The target was the NH(3)-dependent NAD(+) synthetase (nadE) of Coprothermobacter proteolyticus.

Target sequence: MNTAMEETQRIEQFLRKALVSERKHGYLIGVSGGLDSAVVLKLLVQAVGKENVLGLILPDRDTEKKSTTLARSLLEQEKVPYKVISMTPLLRHLGVYKDMPLFLLPTRGLKESIVRRFYNDYTKKLNKPVFFAQWEEPPTQLPYFYEGIAYYRIKHRVRMATLYYYAEKNDYLLVGCTNLSERLIGFYVKYGDDVCDVAPIAHLYKTEVRQLSEYLSVPEDIRNRPPSPDLIPGITDEYSLGINYETLDQILAGLEEGKTAEDLKQLFPADIVELVINQVKFTQKLEGKPYMLKRA

Starting nanobody, numbered sequentially: DVQLVESGGGLVQPGGSLRLSCAASGRTFSEYAVGWFRQAPGKEREFIGAISHSGDSTYYAVSEKGRFTISRDNSKNTLYLQMNSLRPEDTAVYYCAAEPGWYDLEDSSEYDYWGQGTLVTVSS

Structure prediction before any mutation:
Amino acid sequence: MNTAMEETQRIEQFLRKALVSERKHGYLIGVSGGLDSAVVLKLLVQAVGKENVLGLILPDRDTEKKSTTLARSLLEQEKVPYKVISMTPLLRHLGVYKDMPLFLLPTRGLKESIVRRFYNDYTKKLNKPVFFAQWEEPPTQLPYFYEGIAYYRIKHRVRMATLYYYAEKNDYLLVGCTNLSERLIGFYVKYGDDVCDVAPIAHLYKTEVRQLSEYLSVPEDIRNRPPSPDLIPGITDEYSLGINYETLDQILAGLEEGKTAEDLKQLFPADIVELVINQVKFTQKLEGKPYMLKRA
Amino acid sequence: DVQLVESGGGLVQPGGSLRLSCAASGRTFSEYAVGWFRQAPGKEREFIGAISHSGDSTYYAVSEKGRFTISRDNSKNTLYLQMNSLRPEDTAVYYCAAEPGWYDLEDSSEYDYWGQGTLVTVSS
């Protein structure tokens, strides 16, 4: 990554050029209360001005209240107009909340405890963190395994649909907040949070996004939060991955520099290195177009 | 849900002042931006101004700038409208309304919750 100042200027120019190229008036952004969307919001305001940005906060029943509070506070601090639209009625109507009967648990703390017990049990039975195991057929029936996958992924897809509806209503481009670390290991939902018109931080590792957040003066209470998709109670990015971002990004950066698996195993546990390398190879095949017959 | 109740309306002489209150219940008032509207007999509902959920930002209709001041006290779940230099044309039912965002503030359809209104009569 260039210096934070140089990288910020490069991204701002990219954002301005995209508006001109697509003949659009502004950007729509989903603001989660997390680091990545906060960094992108700051970049948008600096690039095209607050009057040309519209924020959406899209909570559901399981969204931590702090996430919505932080997202709202940031948007007001930046003087960006925003809407808050609950996904809960749609998800309830679809039956999503019945597939994971968390509503039977009276507190968020209890929900988090139960969810973490299932995740720990899955990790033990699958011999790898749940994120990496989701691409394999489990060796035994696990309760709520496929329901959990559907539960998690549908929330991203409902948000994507809502984001595009408002982007099109305003003749705006949808900006995505996926970073390079997430892209390389497939830590996104296909046809969900990976779908956007413009992806201004997709070339930056998570740790580099964190460096930019300091330069851009993103509030400390956002910068200090553990990364989380905030879709399932108790599950952060690093909990789901079983790897912290510092380690993940050092392995990914080593691969970018041309280091071999053997080189990386001198610095990191061999099982972690293999897990990451195998996931990167798998993810390269996820550039999804439907299988199609060739024209005869 | 948010329940809103306006109070403080009444009869006041031209040039006088009046402070309206809007008390909220049911949900945390601090999660909402709140606006004031009014409706004179035979006229359409008119936006007066709005204040952000934190109180840090205010927005006023151009016609009302300078005479009316909106404030809020989140510890008491209460919104205020201070009206000064009142005129007979300010006679209306005054409504408070709440929305969860900060967008298109003059559009009454953006507001999810409404009070029942309080009557202000400006007459000599």

All structures and outcomes were computed rather than measured, with designs judged by their predicted interfaces.

## Trial 1

The starting design, serving as the reference, received H53->Y + Y59->N in CDR2. Binder H53 lay against target R72 and E76 and hydrogen-bonded to the latter, while Y59 had no consistent contact. The variant ranked far worse. It could not be placed reliably on the target, so its contacts offered no explanation.

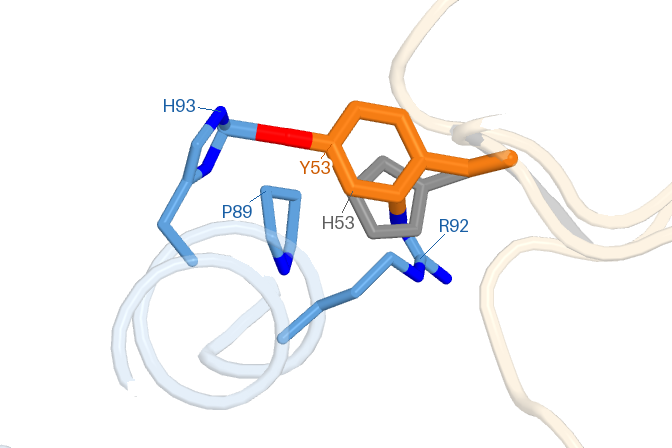
H53->Y with target P89, R92 and H93, the old binder overlaid on the new pose (old side chain gray, new orange, target blue). Dashes in these pictures mark polar contacts in a single prediction; the text counts only contacts that most of the models share.

## Trial 2

H53->Y + E106->Y paired the same histidine replacement with a substitution at a CDR3 position that had no regular target partner. The modelled interface deteriorated sharply, and no dependable binding mode emerged.

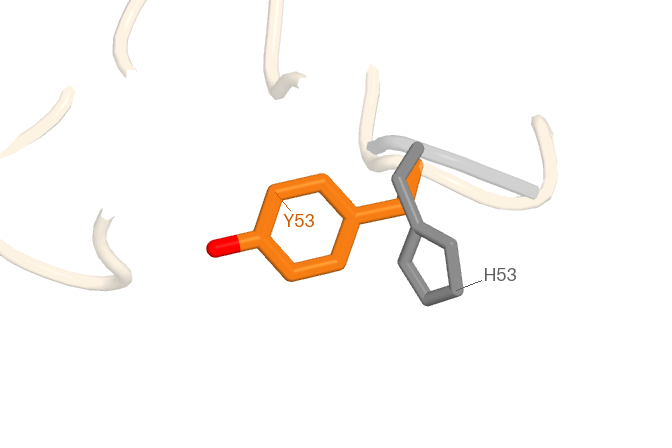
H53->Y in overlay, with no target residue near enough to draw.

## Trial 3

H53->Y + S57->R altered two contacting residues, since binder S57 hydrogen-bonded to target K79. This design ranked far worse than the reference, and its position was uncertain. An arginine near that lysine might be repelled, but its effect was not isolated.

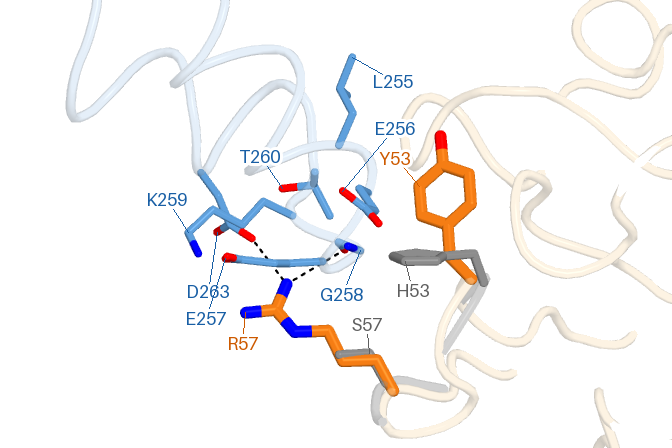
H53->Y + S57->R in overlay, with target L255 to T260 and D263.

## Trial 4

In H53->Y + D56->R, the second substitution reversed the charge of a CDR2 aspartate that only grazed target K79. The result was a large deterioration, with no trustworthy pose in which to examine either new side chain.

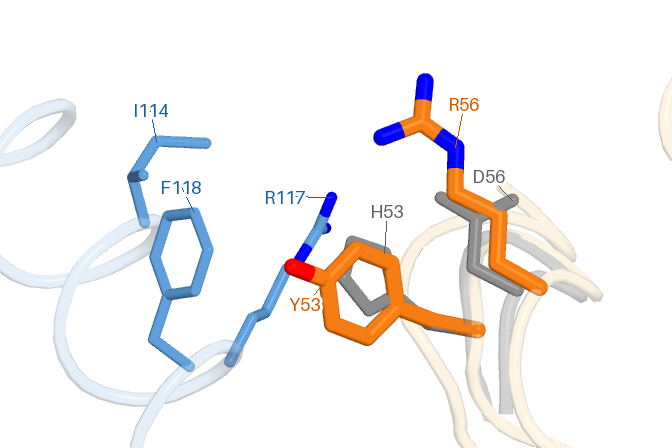
H53->Y + D56->R in overlay, with target I114, R117 and F118.

## Trial 5

S30->Y + H53->Y combined the histidine replacement with a tyrosine in CDR1, where S30 made no lasting contact. The variant ranked far worse and lacked a reliable pose, leaving the starting design as the reference. H53->Y was common to every trial so far, which suggested that the added bulk, or the loss of the histidine's bond to target E76, was poorly tolerated in these backgrounds.

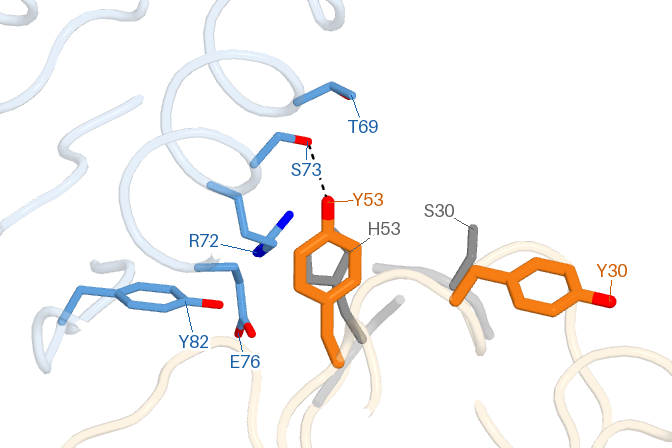
S30->Y + H53->Y with target T69, R72, S73, E76 and Y82.

## Trial 6

H53->Y + E99->Q + P100->E changed CDR2 and CDR3 together. Binder E99 had no steady partner, whereas P100 rested on target V84 and made a backbone hydrogen bond to target R72. The modelled interface improved, and this design became the reference.

Y53 packed against target R72 and E76 and hydrogen-bonded to the backbone of target S73. E100 formed a salt bridge with R72, kept the packing on V84 and added a hydrogen bond between its own backbone and that of V84. Q99 made no consistent contact. Unlike proline, glutamate has a backbone NH to donate, which may have helped seat CDR3 and accommodate Y53, although no single substitution could be credited.

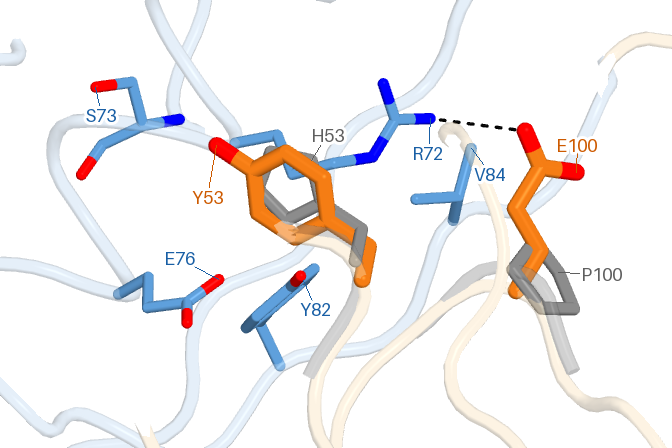
H53->Y + P100->E with target R72, S73, E76, Y82 and V84.

## Trial 7

Y53->W + Q99->E + E100->P enlarged the ring that touched target R72, S73 and E76. It also restored the original residues in place of the noncontacting Q99 and of E100, the partner of target R72 and V84. The design ranked far worse, with no credible placement. Either the bulkier tryptophan or the CDR3 reversions could have been responsible.

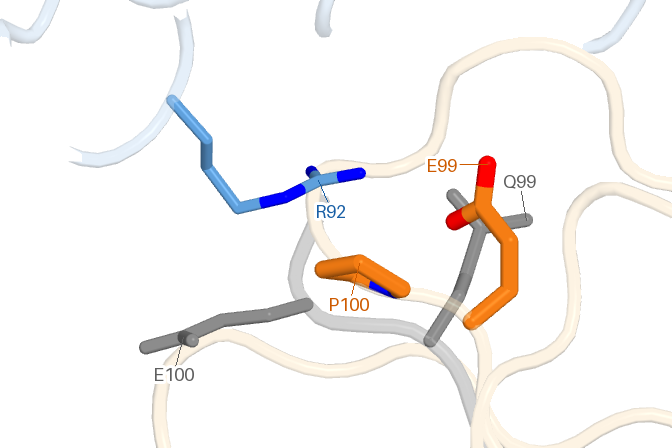
Q99->E + E100->P in overlay, with target R92.

## Trial 8

Y32->D + Q99->E + E100->P made the same reversions, kept Y53 and replaced a CDR1 tyrosine that had no stable target contact. A steep deterioration followed, and the pose was again unreliable. Every design combining Y53 or W53 with E99 and P100 had now fared badly, suggesting that the larger rings depended on the altered CDR3. An additional cost from D32 could not be excluded.

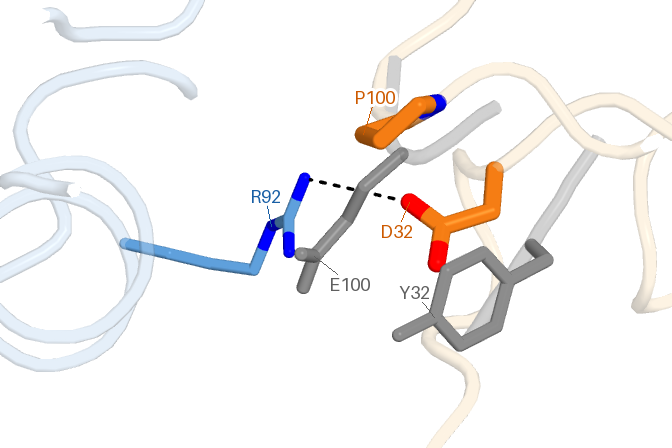
Y32->D + E100->P in overlay, with target R92.

## Trial 9

R27->F + D112->Q removed one charge from CDR1 and one from CDR3, at positions that did not regularly meet the target. The variant ranked better and was adopted as the reference. Neither F27 nor Q112 gained a steady partner, so direct contacts did not explain the improvement. An effect on loop conformation was possible.

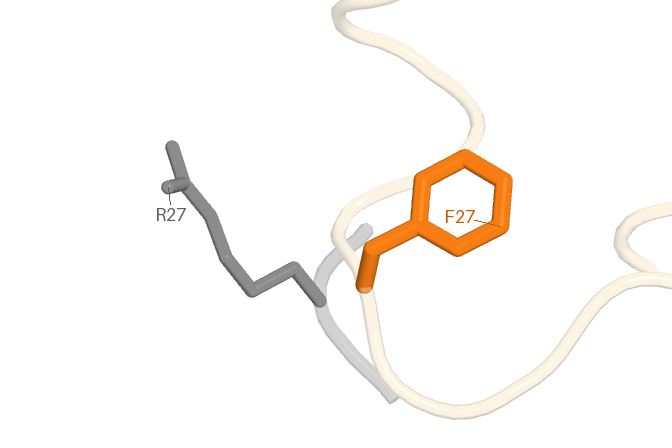
R27->F, with no target residue within drawing distance.

## Trial 10

D56->G + Q112->R replaced a binder aspartate that now sat near the similarly charged target E76, along with the noncontacting Q112. The modelled interface improved slightly, and both substitutions were carried into the reference.

G56 only brushed E76, and R112 found no regular partner. Relief of charge repulsion was a plausible contributor, though it was not tested alone. Meanwhile, binder E100 lost its salt bridge to target R72 and its backbone bond to target V84, so neither appeared essential to the ranking.

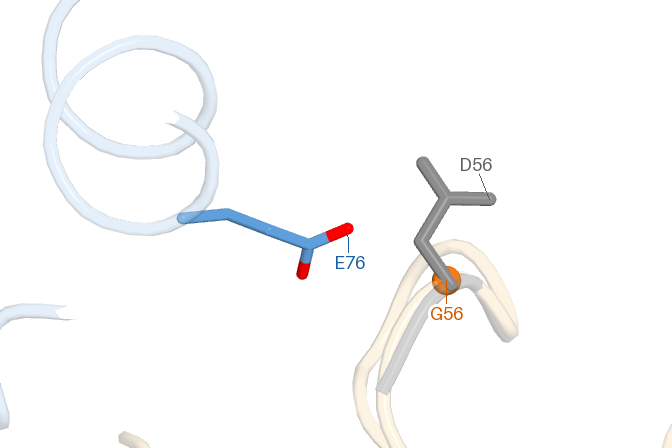
D56->G with target E76.

## Trial 11

The single substitution E110->D shortened the CDR3 side chain that formed a salt bridge with target K83. It ranked worse and was not kept. D110 still made that bridge, and binder E100 regained its bonds to target R72 and V84, so the contacts did not account for the decline. Glutamate's extra methylene may have allowed a more relaxed reach to the lysine.

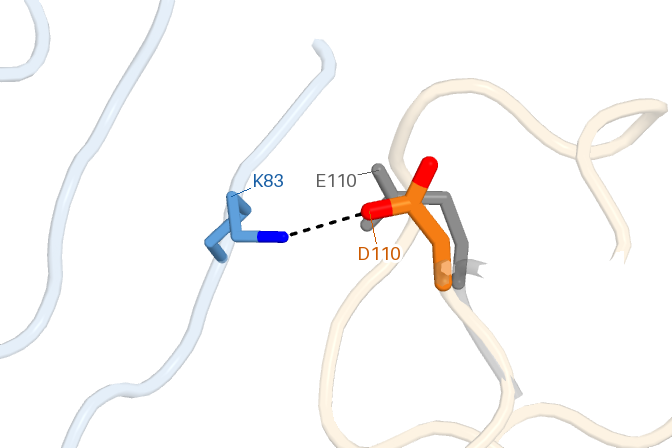
E110->D with target K83.

## Trial 12

S30->D + G56->E + Y111->F changed the glycine that lightly touched target E76 and two binder residues without persistent contacts. The ranking was essentially unchanged, and the reference was retained.

E56 brought a negative charge close to E76, while D30 and F111 did not steadily engage the target. Binder E100 recovered its bonds to target R72 and V84. Any repulsion at position 56 was therefore probably small or offset by other changes.

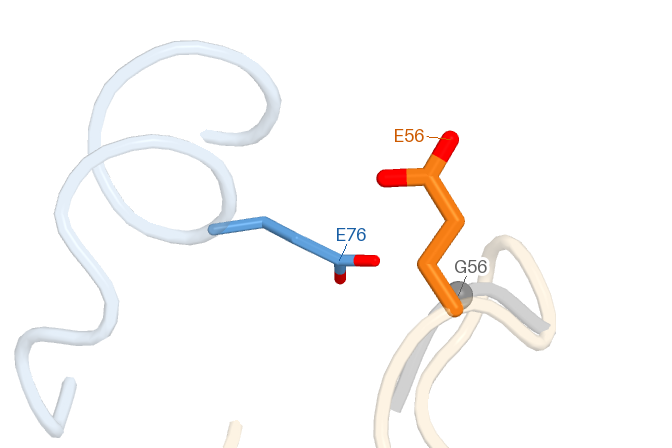
G56->E with target E76.

## Trial 13

S30->D + G56->D + Y111->W revisited those positions, of which only G56 had even marginal contact, with target E76. The modelled interface deteriorated, and the reference stood.

D56 merely skimmed E76, and D30 and W111 had no steady partners. Binder Y53 lost its hydrogen bond to target S73, and binder S54 lost its bond to E76. In exchange, binder S57 bonded to E76, and E100 regained its links to target R72 and V84. The rearranged CDR2 bonds may have caused the decline, but they could not be traced to one substitution.

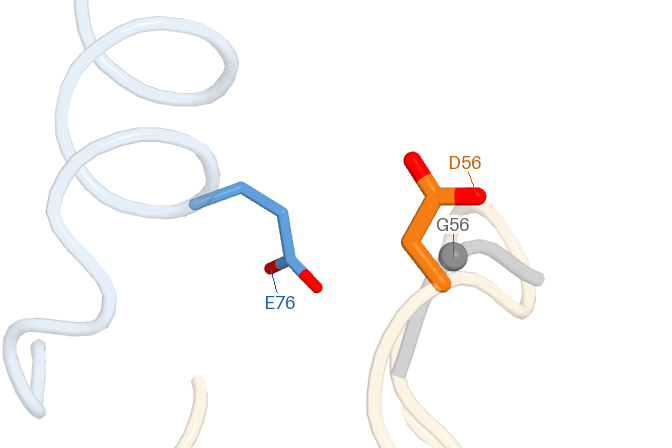
G56->D with target E76.

## Trial 14

G101->I + W102->V + E110->W altered three CDR3 residues. G101 lay lightly along target Y82, K83 and V84, W102 packed against Y82 and hydrogen-bonded to it backbone to backbone, and E110 formed the salt bridge with K83. The variant ranked far worse and was dropped. No reliable pose remained, though lost aromatic packing, the missing charge pair and crowding at position 101 were all plausible causes.

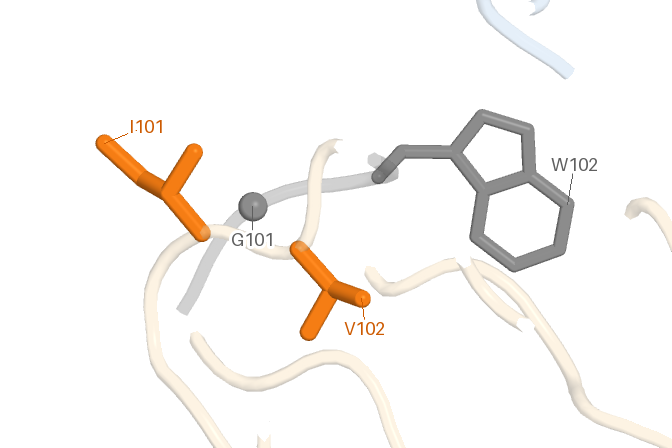
G101->I + W102->V in overlay, with no target residue close enough to show.

## Final design and target preferences

The best design came from trial 10 and carried R27->F + H53->Y + D56->G + E99->Q + P100->E + D112->R. It ranked far better than the starting design, and its interface was predicted with moderate confidence.

Final sequence: DVQLVESGGGLVQPGGSLRLSCAASGFTFSEYAVGWFRQAPGKEREFIGAISYSGGSTYYAVSEKGRFTISRDNSKNTLYLQMNSLRPEDTAVYYCAAQEGWYDLEDSSEYRYWGQGTLVTVSS

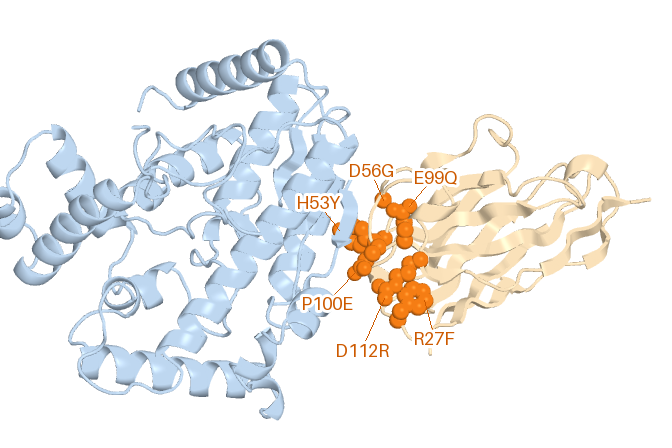
The final complex, with the target pale blue, the binder pale orange and side chains that differ from the start as orange spheres.

The predictions favored a binder that engaged both a helix and a strand of the target. On the helix, acidic binder E31 paired with target K65 and lay against R72. The small hydroxyl side chains of binder S52 and S54 hydrogen-bonded to target E76, while aromatic Y53 covered target R72 and E76 and bonded to the S73 backbone.

Along the strand, binder E100 rested on target V84, and the large aromatic W102 met target Y82 through packing and a backbone bond. Binder Y103 packed against target L54 and K83 and hydrogen-bonded to N170. Position 110 favored glutamate over aspartate opposite K83. Binder positions 31, 52, 54 and 103 were never varied, so their preferences rested on modelled contacts alone.

The predictions argued against a larger ring at 53 alongside E99 and P100, against shortening E110, and against replacing G101, W102 and E110 together with hydrophobic residues. They favored keeping Y53, Q99 and E100 as a set and, more tentatively, glycine at 56. F27 and R112 accompanied better rankings without an evident role at the interface.